The target was protease synthase and sporulation negative regulatory protein PAI 1, from Bacillota.

Target sequence: MNIDVLPIGADDVKTLRDLSMRTFSETFRDEYTDEEFDTYFNTSLAEATLQAELTDSESQHFFAVVDGQPVGFLKVNVGRAQTEQELPHGFEVQRIYVLADYQGLGLGKLLFEKALQLATQTDCDYVWLGVWEHNYKAQKFYAKFGFEKFGEHTFVVGDSNDTDWLLRRSVASIREELNK

Starting minibinder sequence: QSPFGAAGGLSESDDRRFMRRARAFVRVLRERRAEGKRLTREEAERLLSAARQVYPEDSPPFQFYAATVRSRVE

Structure prediction before any mutation:
Amino acid sequence: MNIDVLPIGADDVKTLRDLSMRTFSETFRDEYTDEEFDTYFNTSLAEATLQAELTDSESQHFFAVVDGQPVGFLKVNVGRAQTEQELPHGFEVQRIYVLADYQGLGLGKLLFEKALQLATQTDCDYVWLGVWEHNYKAQKFYAKFGFEKFGEHTFVVGDSNDTDWLLRRSVASIREELNK
Amino acid sequence: QSPFGAAGGLSESDDRRFMRRARAFVRVLRERRAEGKRLTREEAERLLSAARQVYPEDSPPFQFYAATVRSRVE
Repeated sequence: MNIDVLPIGADDVKTLRDLSMRTFSETFRDEYTDEEFDTYFNTSLAEATLQAELTDSESQHFFAVVDGQPVGFLKVNVGRAQTEQELPHGFEVQRIYVLADYQGLGLGKLLFEKALQLATQTDCDYVWLGVWEHNYKAQKFYAKFGFEKFGEHTFVVGDSNDTDWLLRRSVASIREELNK
Repeated sequence: QSPFGAAGGLSESDDRRFMRRARAFVRVLRERRAEGKRLTREEAERLLSAARQVYPEDSPPFQFYAATVRSRVE
């Protein structure tokens, strides 16, 4: 079984869109209706939207590839491409997704380690990400990688508040760990 | 072995917010459709205001929301 992490280029937009729709459908399957998914696929995952993201010099995208098949992906952002501007010199990990049939192979960890490696090649101060306040498993995973909470963002969605924890780890500490 | 649900979304909180926005949008449209009514102008403005919180007005996603809303206004 050959596993690779390969950059996604502008010519890969249709492949990325297909993989994104499949992983998002799996991730949110029991929470949303077909009409709600269709709205999302025609907005955040529209081909034009993904094309703009792939051509943004402040974002990078990678496939996790198993035996030549893209089965997961990573999106990272710097500068103005970051989804939030709390850390203007931050390196954001925005998306990590893996198809359900390929989970349990450590691909999520592999993609996250790729993101940390990329961050050490920049002049960014921190790697950061948002995690839903009730995603306790993800919180534990990030704590094992030395990430600590530094803030919160709360968003009003209908009658409920949706709060994300903002977690970070210094690039200097990552660089020291990787350069052993 | 991923600890992150069936799909293994390790970093997904941003997309969770966008999905909840899509739900809020669809629910207003469905409610009006069930009543045999179109959107009021006030409802349309609230939907567009919510979309602006996540998408720049000159972006394709915002343009999709705006076109859909405009097609449903009284």

No binding measurements enter this account; every structure and every effect is a prediction.

## Design 1: S11F

Adding S11F to the binder was predicted to make binding far weaker. In the parent, the loop residue Ser11 hydrogen-bonded to the backbone of target Val93, Gln94 and Ile96. With phenylalanine there, the binder could not be placed reliably, suggesting too little room for a ring against this strand.

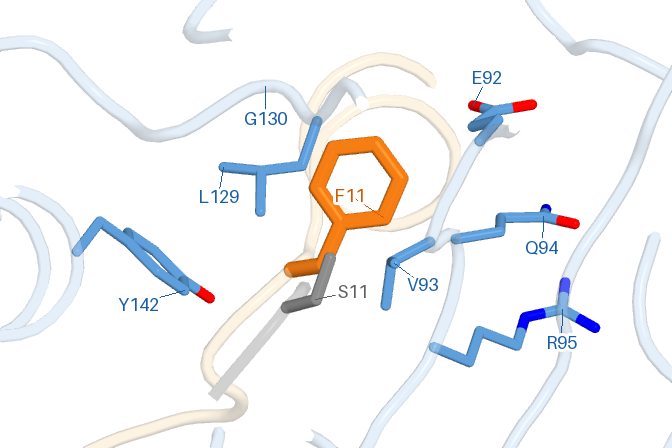
S11F beside target Val93, Gln94 and Arg95, with the old side chain gray, the new one orange and target residues blue. Here and below, any dashes link polar atoms that lie close in one sampled model; the text follows the consensus of the predictions, so the two can differ.

## Design 2: D14Y

Under D14Y, predicted affinity for the target went up. Asp14, in the binder's first helix, touched target Thr83 and hydrogen-bonded to Gln94. Tyrosine gave up that bond but lay against both residues, so a broad ring may have suited this surface better than a carboxylate. This design became the parent.

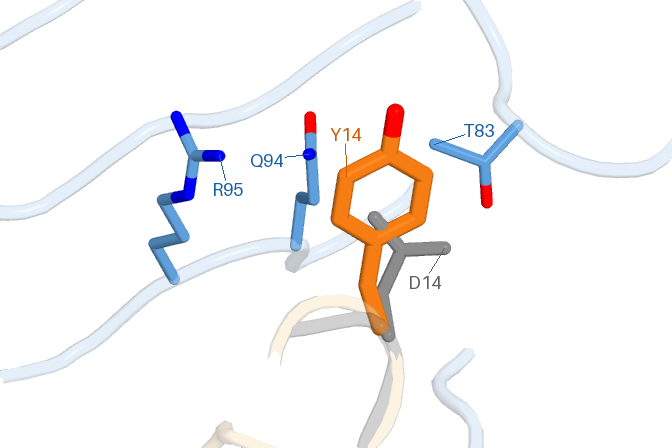
D14Y with target Thr83, Gln94 and Arg95.

## Design 3: F64L

After F64L, the binder showed a computed gain in affinity over the parent. Phe64, in its third helix, met target Thr39, Asn42 and Thr43, whereas leucine met only Thr43. Binder Pro60 shifted from target Ala48 to Thr49, and binder Gly9 gained a backbone hydrogen bond to target Asn135. The smaller side chain perhaps let the binder settle differently. F64L was carried forward.

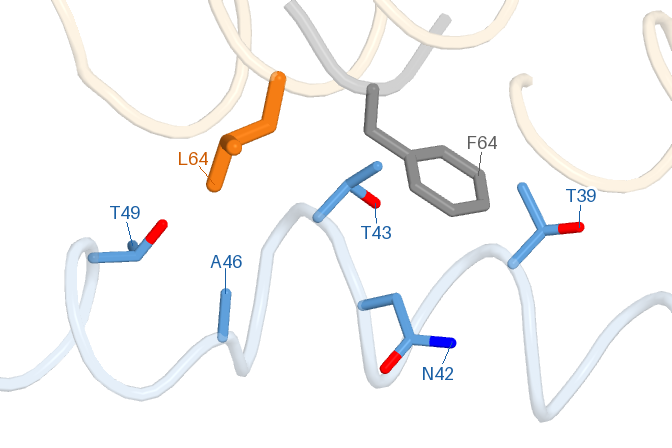
F64L against target Thr39, Asn42 and Thr43.

## Design 4: R16H

In the R16H variant, the modelled interaction with the target was essentially unaffected. Arg16 of the first helix rested against target Phe28 and Trp132. Histidine kept Phe28, lost Trp132 and hydrogen-bonded to target Glu31 and Tyr32, apparently an even exchange. The parent was retained.

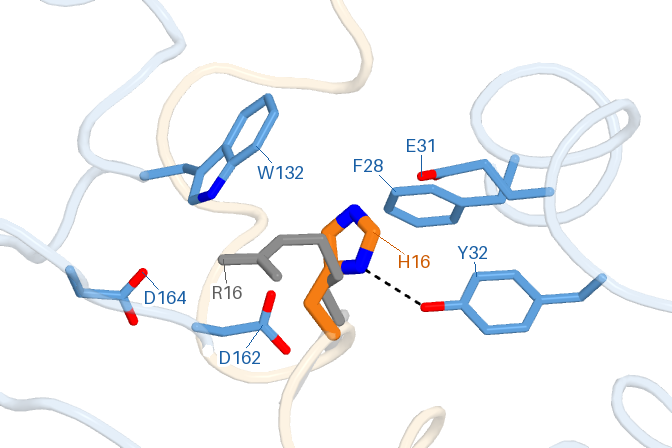
R16H among target Phe28, Glu31, Tyr32 and Trp132.

## Design 5: F25D

Predicted binding after F25D was far worse than that of the parent. Phe25, in the first helix, only grazed target Thr39, and aspartate made no lasting contact. That local change hardly explained the loss, although binder Arg17 also lost its salt bridge to target Asp164. The ring, which was kept, may have supported the binder's own fold.

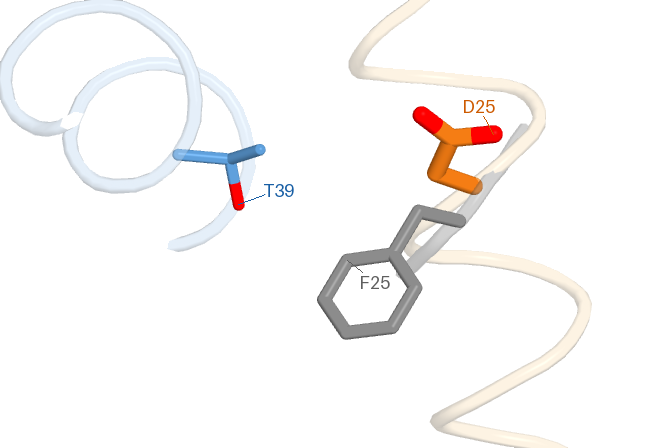
F25D near target Thr39.

## Design 6: E12P, R16F and P61L

Adding E12P, R16F and P61L together was predicted to weaken binding greatly. In the binder's loop, Glu12 had contacted target Phe28 and Asn135; proline lay instead against Val93, Gln94 and Leu129, and binder Ser11 lost its hydrogen bond to target Val93. Binder Phe16 kept target Phe28 but not Trp132, while Leu61 in the third helix added target Ser44. Distortion of the loop by proline was plausible, but no substitution was tested alone, and none was kept.

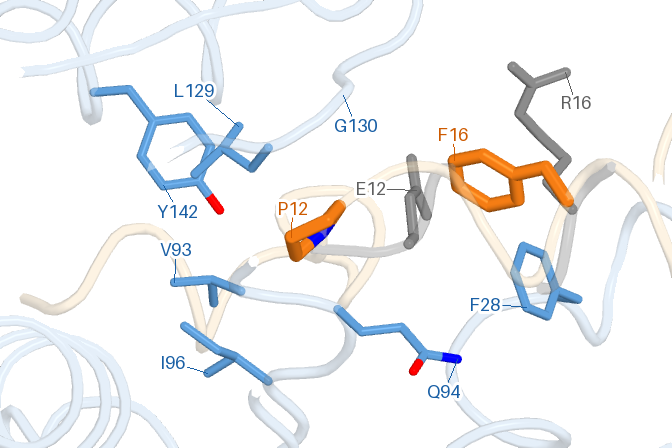
E12P and R16F with target Phe28, Val93, Gln94 and Leu129.

## Design 7: R16V

Under R16V, computed affinity held about steady. Like histidine, valine preserved the contact with target Phe28 and gave up Trp132, implying that arginine's length and charge were dispensable here. The parent was unchanged.

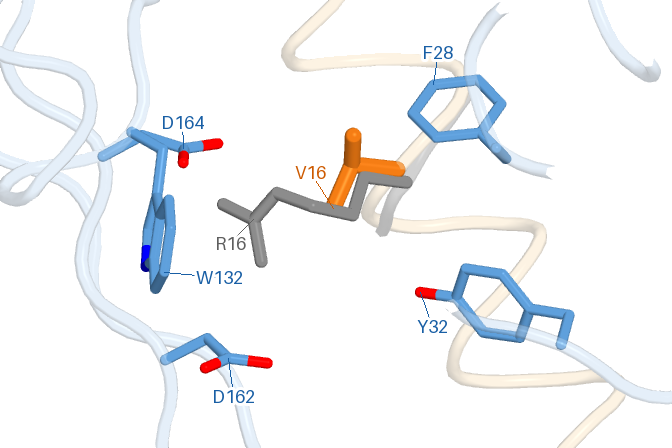
R16V near target Phe28, Tyr32 and Trp132.

## Design 8: R23M

After R23M, the binder roughly matched the parent in predicted affinity. Arg23 of the first helix formed a salt bridge with target Glu36 and a hydrogen bond to the Glu31 backbone. Methionine lost both but still lay against target Tyr32 and Glu36, so the polar contacts seemed to add little net benefit. R23M was not adopted.

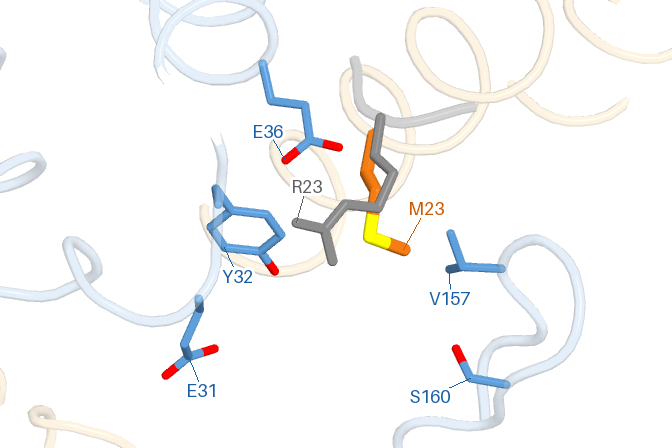
R23M beside target Glu31, Tyr32 and Glu36.

## Design 9: V26N

In the V26N variant, the predicted strength of the interaction scarcely changed. Asparagine preserved this first-helix position's contacts with target Glu35 and Glu36 and added a hydrogen bond to Thr39. Binder Arg30 and Arg33, however, lost their salt bridges to target Glu35, possibly cancelling any benefit. Valine stayed.

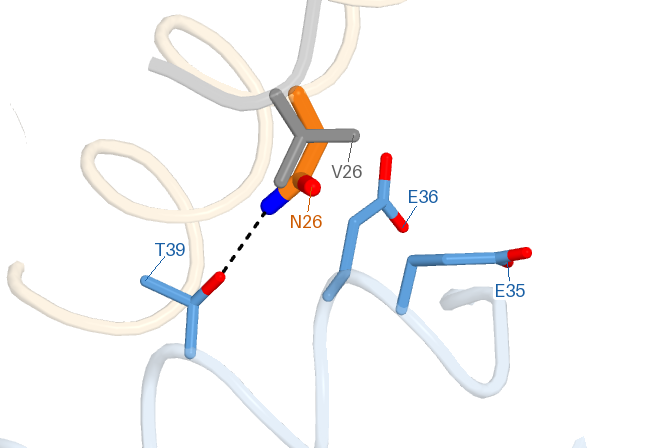
V26N with target Glu35, Glu36 and Thr39.

## Design 10: P3T

Modelled binding after P3T was on par with that of the parent. Pro3, in the binder's N-terminal loop, touched target Phe141, whereas threonine found no stable partner. The contact therefore appeared expendable, but the parent was retained.

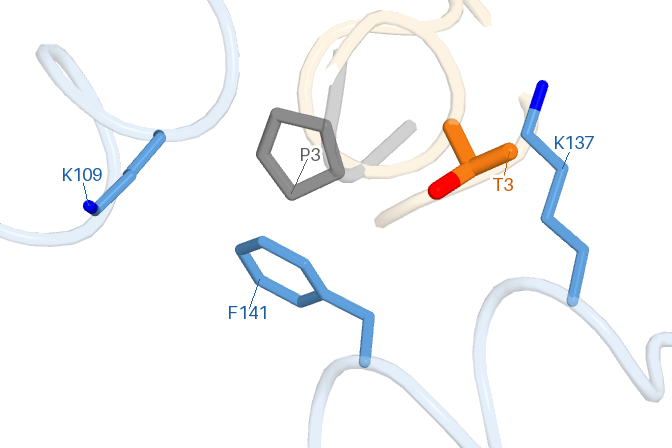
P3T near target Lys109, Lys137 and Phe141.

## Design 11: R17Y

Adding R17Y made little difference to predicted binding. Arg17 of the first helix formed salt bridges with target Glu84 and Asp164 and leaned on Phe155. Tyrosine kept only Phe155, where contact between rings may have offset the lost charge pairing. It was not carried forward.

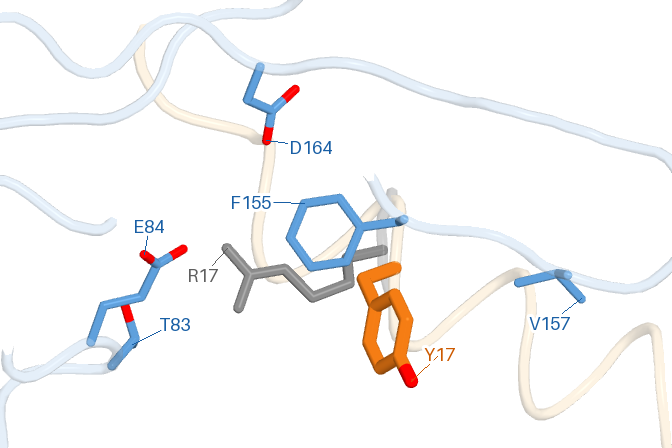
R17Y among target Glu84, Phe155 and Asp164.

## Design 12: F4L, D15E and Y65R

Under F4L, D15E and Y65R, predicted affinity fell sharply, and no dependable model of the complex emerged. In the parent, Phe4 in the loop touched target Gly108, and Tyr65 in the third helix brushed target Thr43. Asp15 of the first helix was more closely engaged, hydrogen-bonding to target Tyr40 and Tyr97 and pairing with Arg95. A longer acid might have upset this network, but the substitutions were not separated. All were discarded.

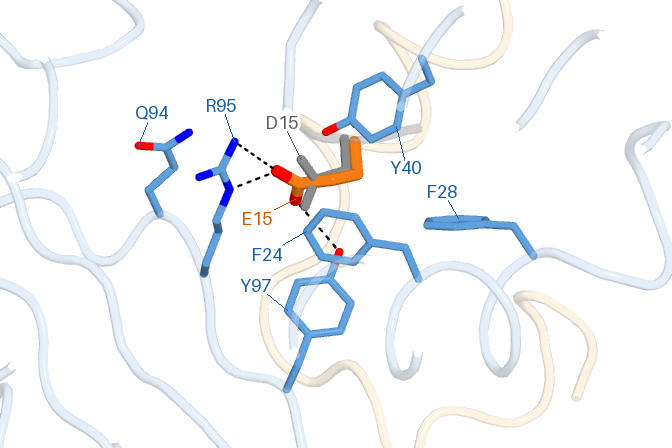
D15E with target Phe24, Tyr40, Arg95 and Tyr97.

## Design 13: R21V

After R21V, the binder gained predicted affinity over the parent. Arg21 of the first helix had touched target Val157; valine instead met Phe155, a reasonable partner for a compact nonpolar group. Binder Arg17 also acquired a hydrogen bond to target His153, so part of the benefit may have been indirect. This design became the parent.

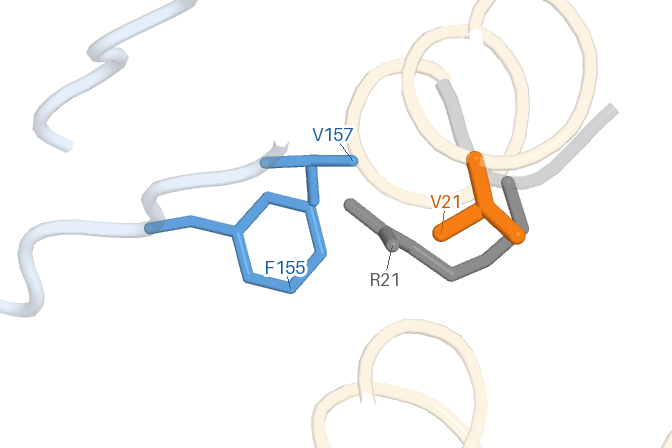
R21V beside target Phe155 and Val157.

## Design 14: S11A, S13Y and R23A

In the variant combining S11A, S13Y and R23A, interaction with the target was predicted to be favoured. Binder Ala11 lacked serine's hydrogen bonds to target Val93 and Gln94 but made a backbone hydrogen bond with Ile96. At the start of the first helix, Tyr13 traded a hydrogen bond to target Gly130 for one to Thr83, while resting on Gly130 and Asp164. Binder Ala23 lost arginine's polar contacts yet still touched target Tyr32 and Glu36. No single substitution could be credited from this comparison, and all three entered the parent.

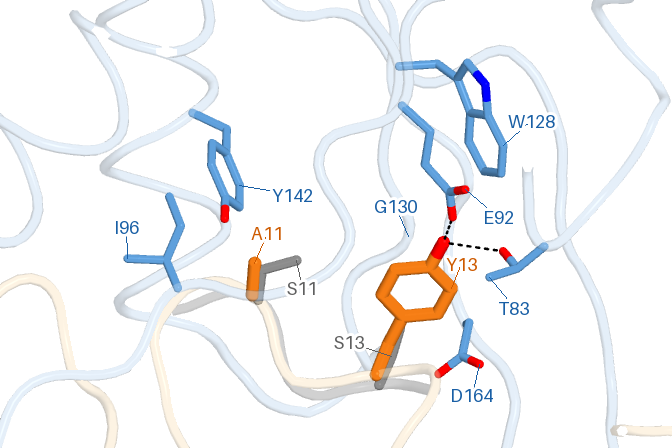
S11A and S13Y with target Thr83, Ile96, Gly130 and Asp164.

## Design 15: Y13S

Computed binding after the reversion Y13S was comparable to that of the parent. Serine gave up target Thr83, regained its hydrogen bond to the Gly130 backbone and touched Val131. Either residue seemed adequate, pointing to S11A, R23A or both as the source of the preceding gain. Tyrosine remained.

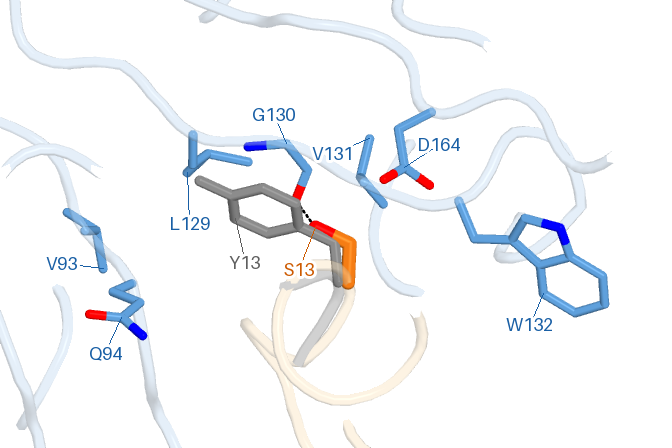
Y13S near target Gly130, Val131 and Asp164.

## Design 16: L29D

Adding L29D left predicted binding much the same. Leu29 of the first helix only skimmed target Glu35, and aspartate brought a like charge close to it. Solvent may have screened the repulsion, or a new hydrogen bond from binder Glu12 to target Asn135 may have compensated. The parent was retained.

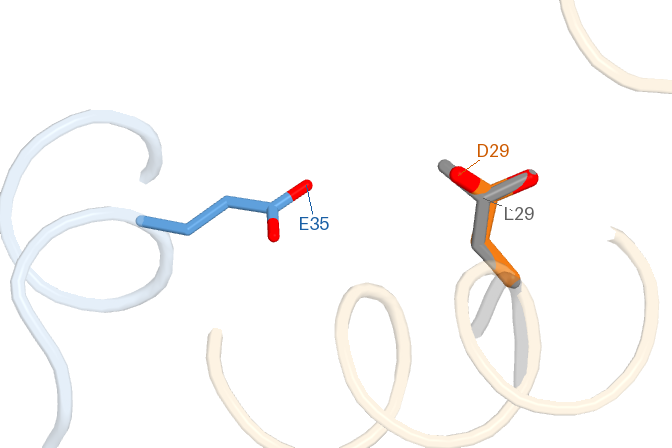
L29D beside target Glu35.

## The final design and the target's preferences

Design 14 was the best overall, with predicted binding far better than that of the starting binder. It carried S11A, S13Y, D14Y, R21V, R23A and F64L.

Final sequence: QSPFGAAGGLAEYYDRRFMRVAAAFVRVLRERRAEGKRLTREEAERLLSAARQVYPEDSPPFQLYAATVRSRVE

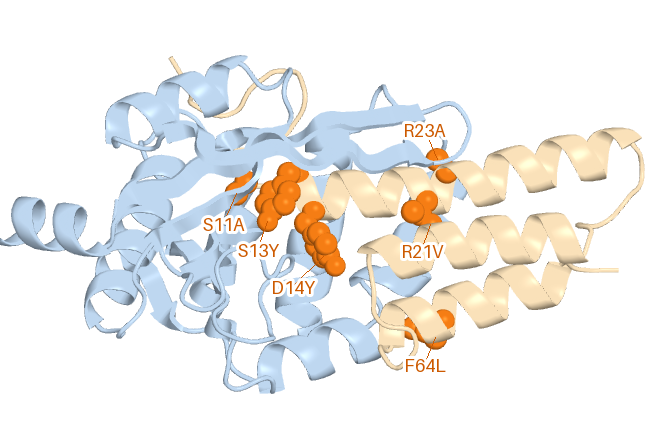
The final complex, with the target pale blue, the binder pale orange and side chains that differ from the start as orange spheres.

The predictions favoured a binder loop lying close along the target strand at Ile96, with binder Leu10 against target Phe141 and Tyr142 and a small residue at position 11. In the first helix, they favoured tyrosine at 14 beside target Thr83 and valine at 21 against target Phe155. The best design also retained Asp15, bonded to target Tyr40, Arg95 and Tyr97, and Met19 among the target's aromatic rings, although neither was varied alone. In the third helix, leucine was preferred to phenylalanine at 64, facing target Thr43.

Binder positions 3, 13, 16, 17, 23, 26 and 29 tolerated the single substitutions tried, even where salt bridges were lost. The predictions disfavoured a bulky ring at 11 and an acid in place of Phe25, along with the combinations that included proline at 12 or glutamate at 15.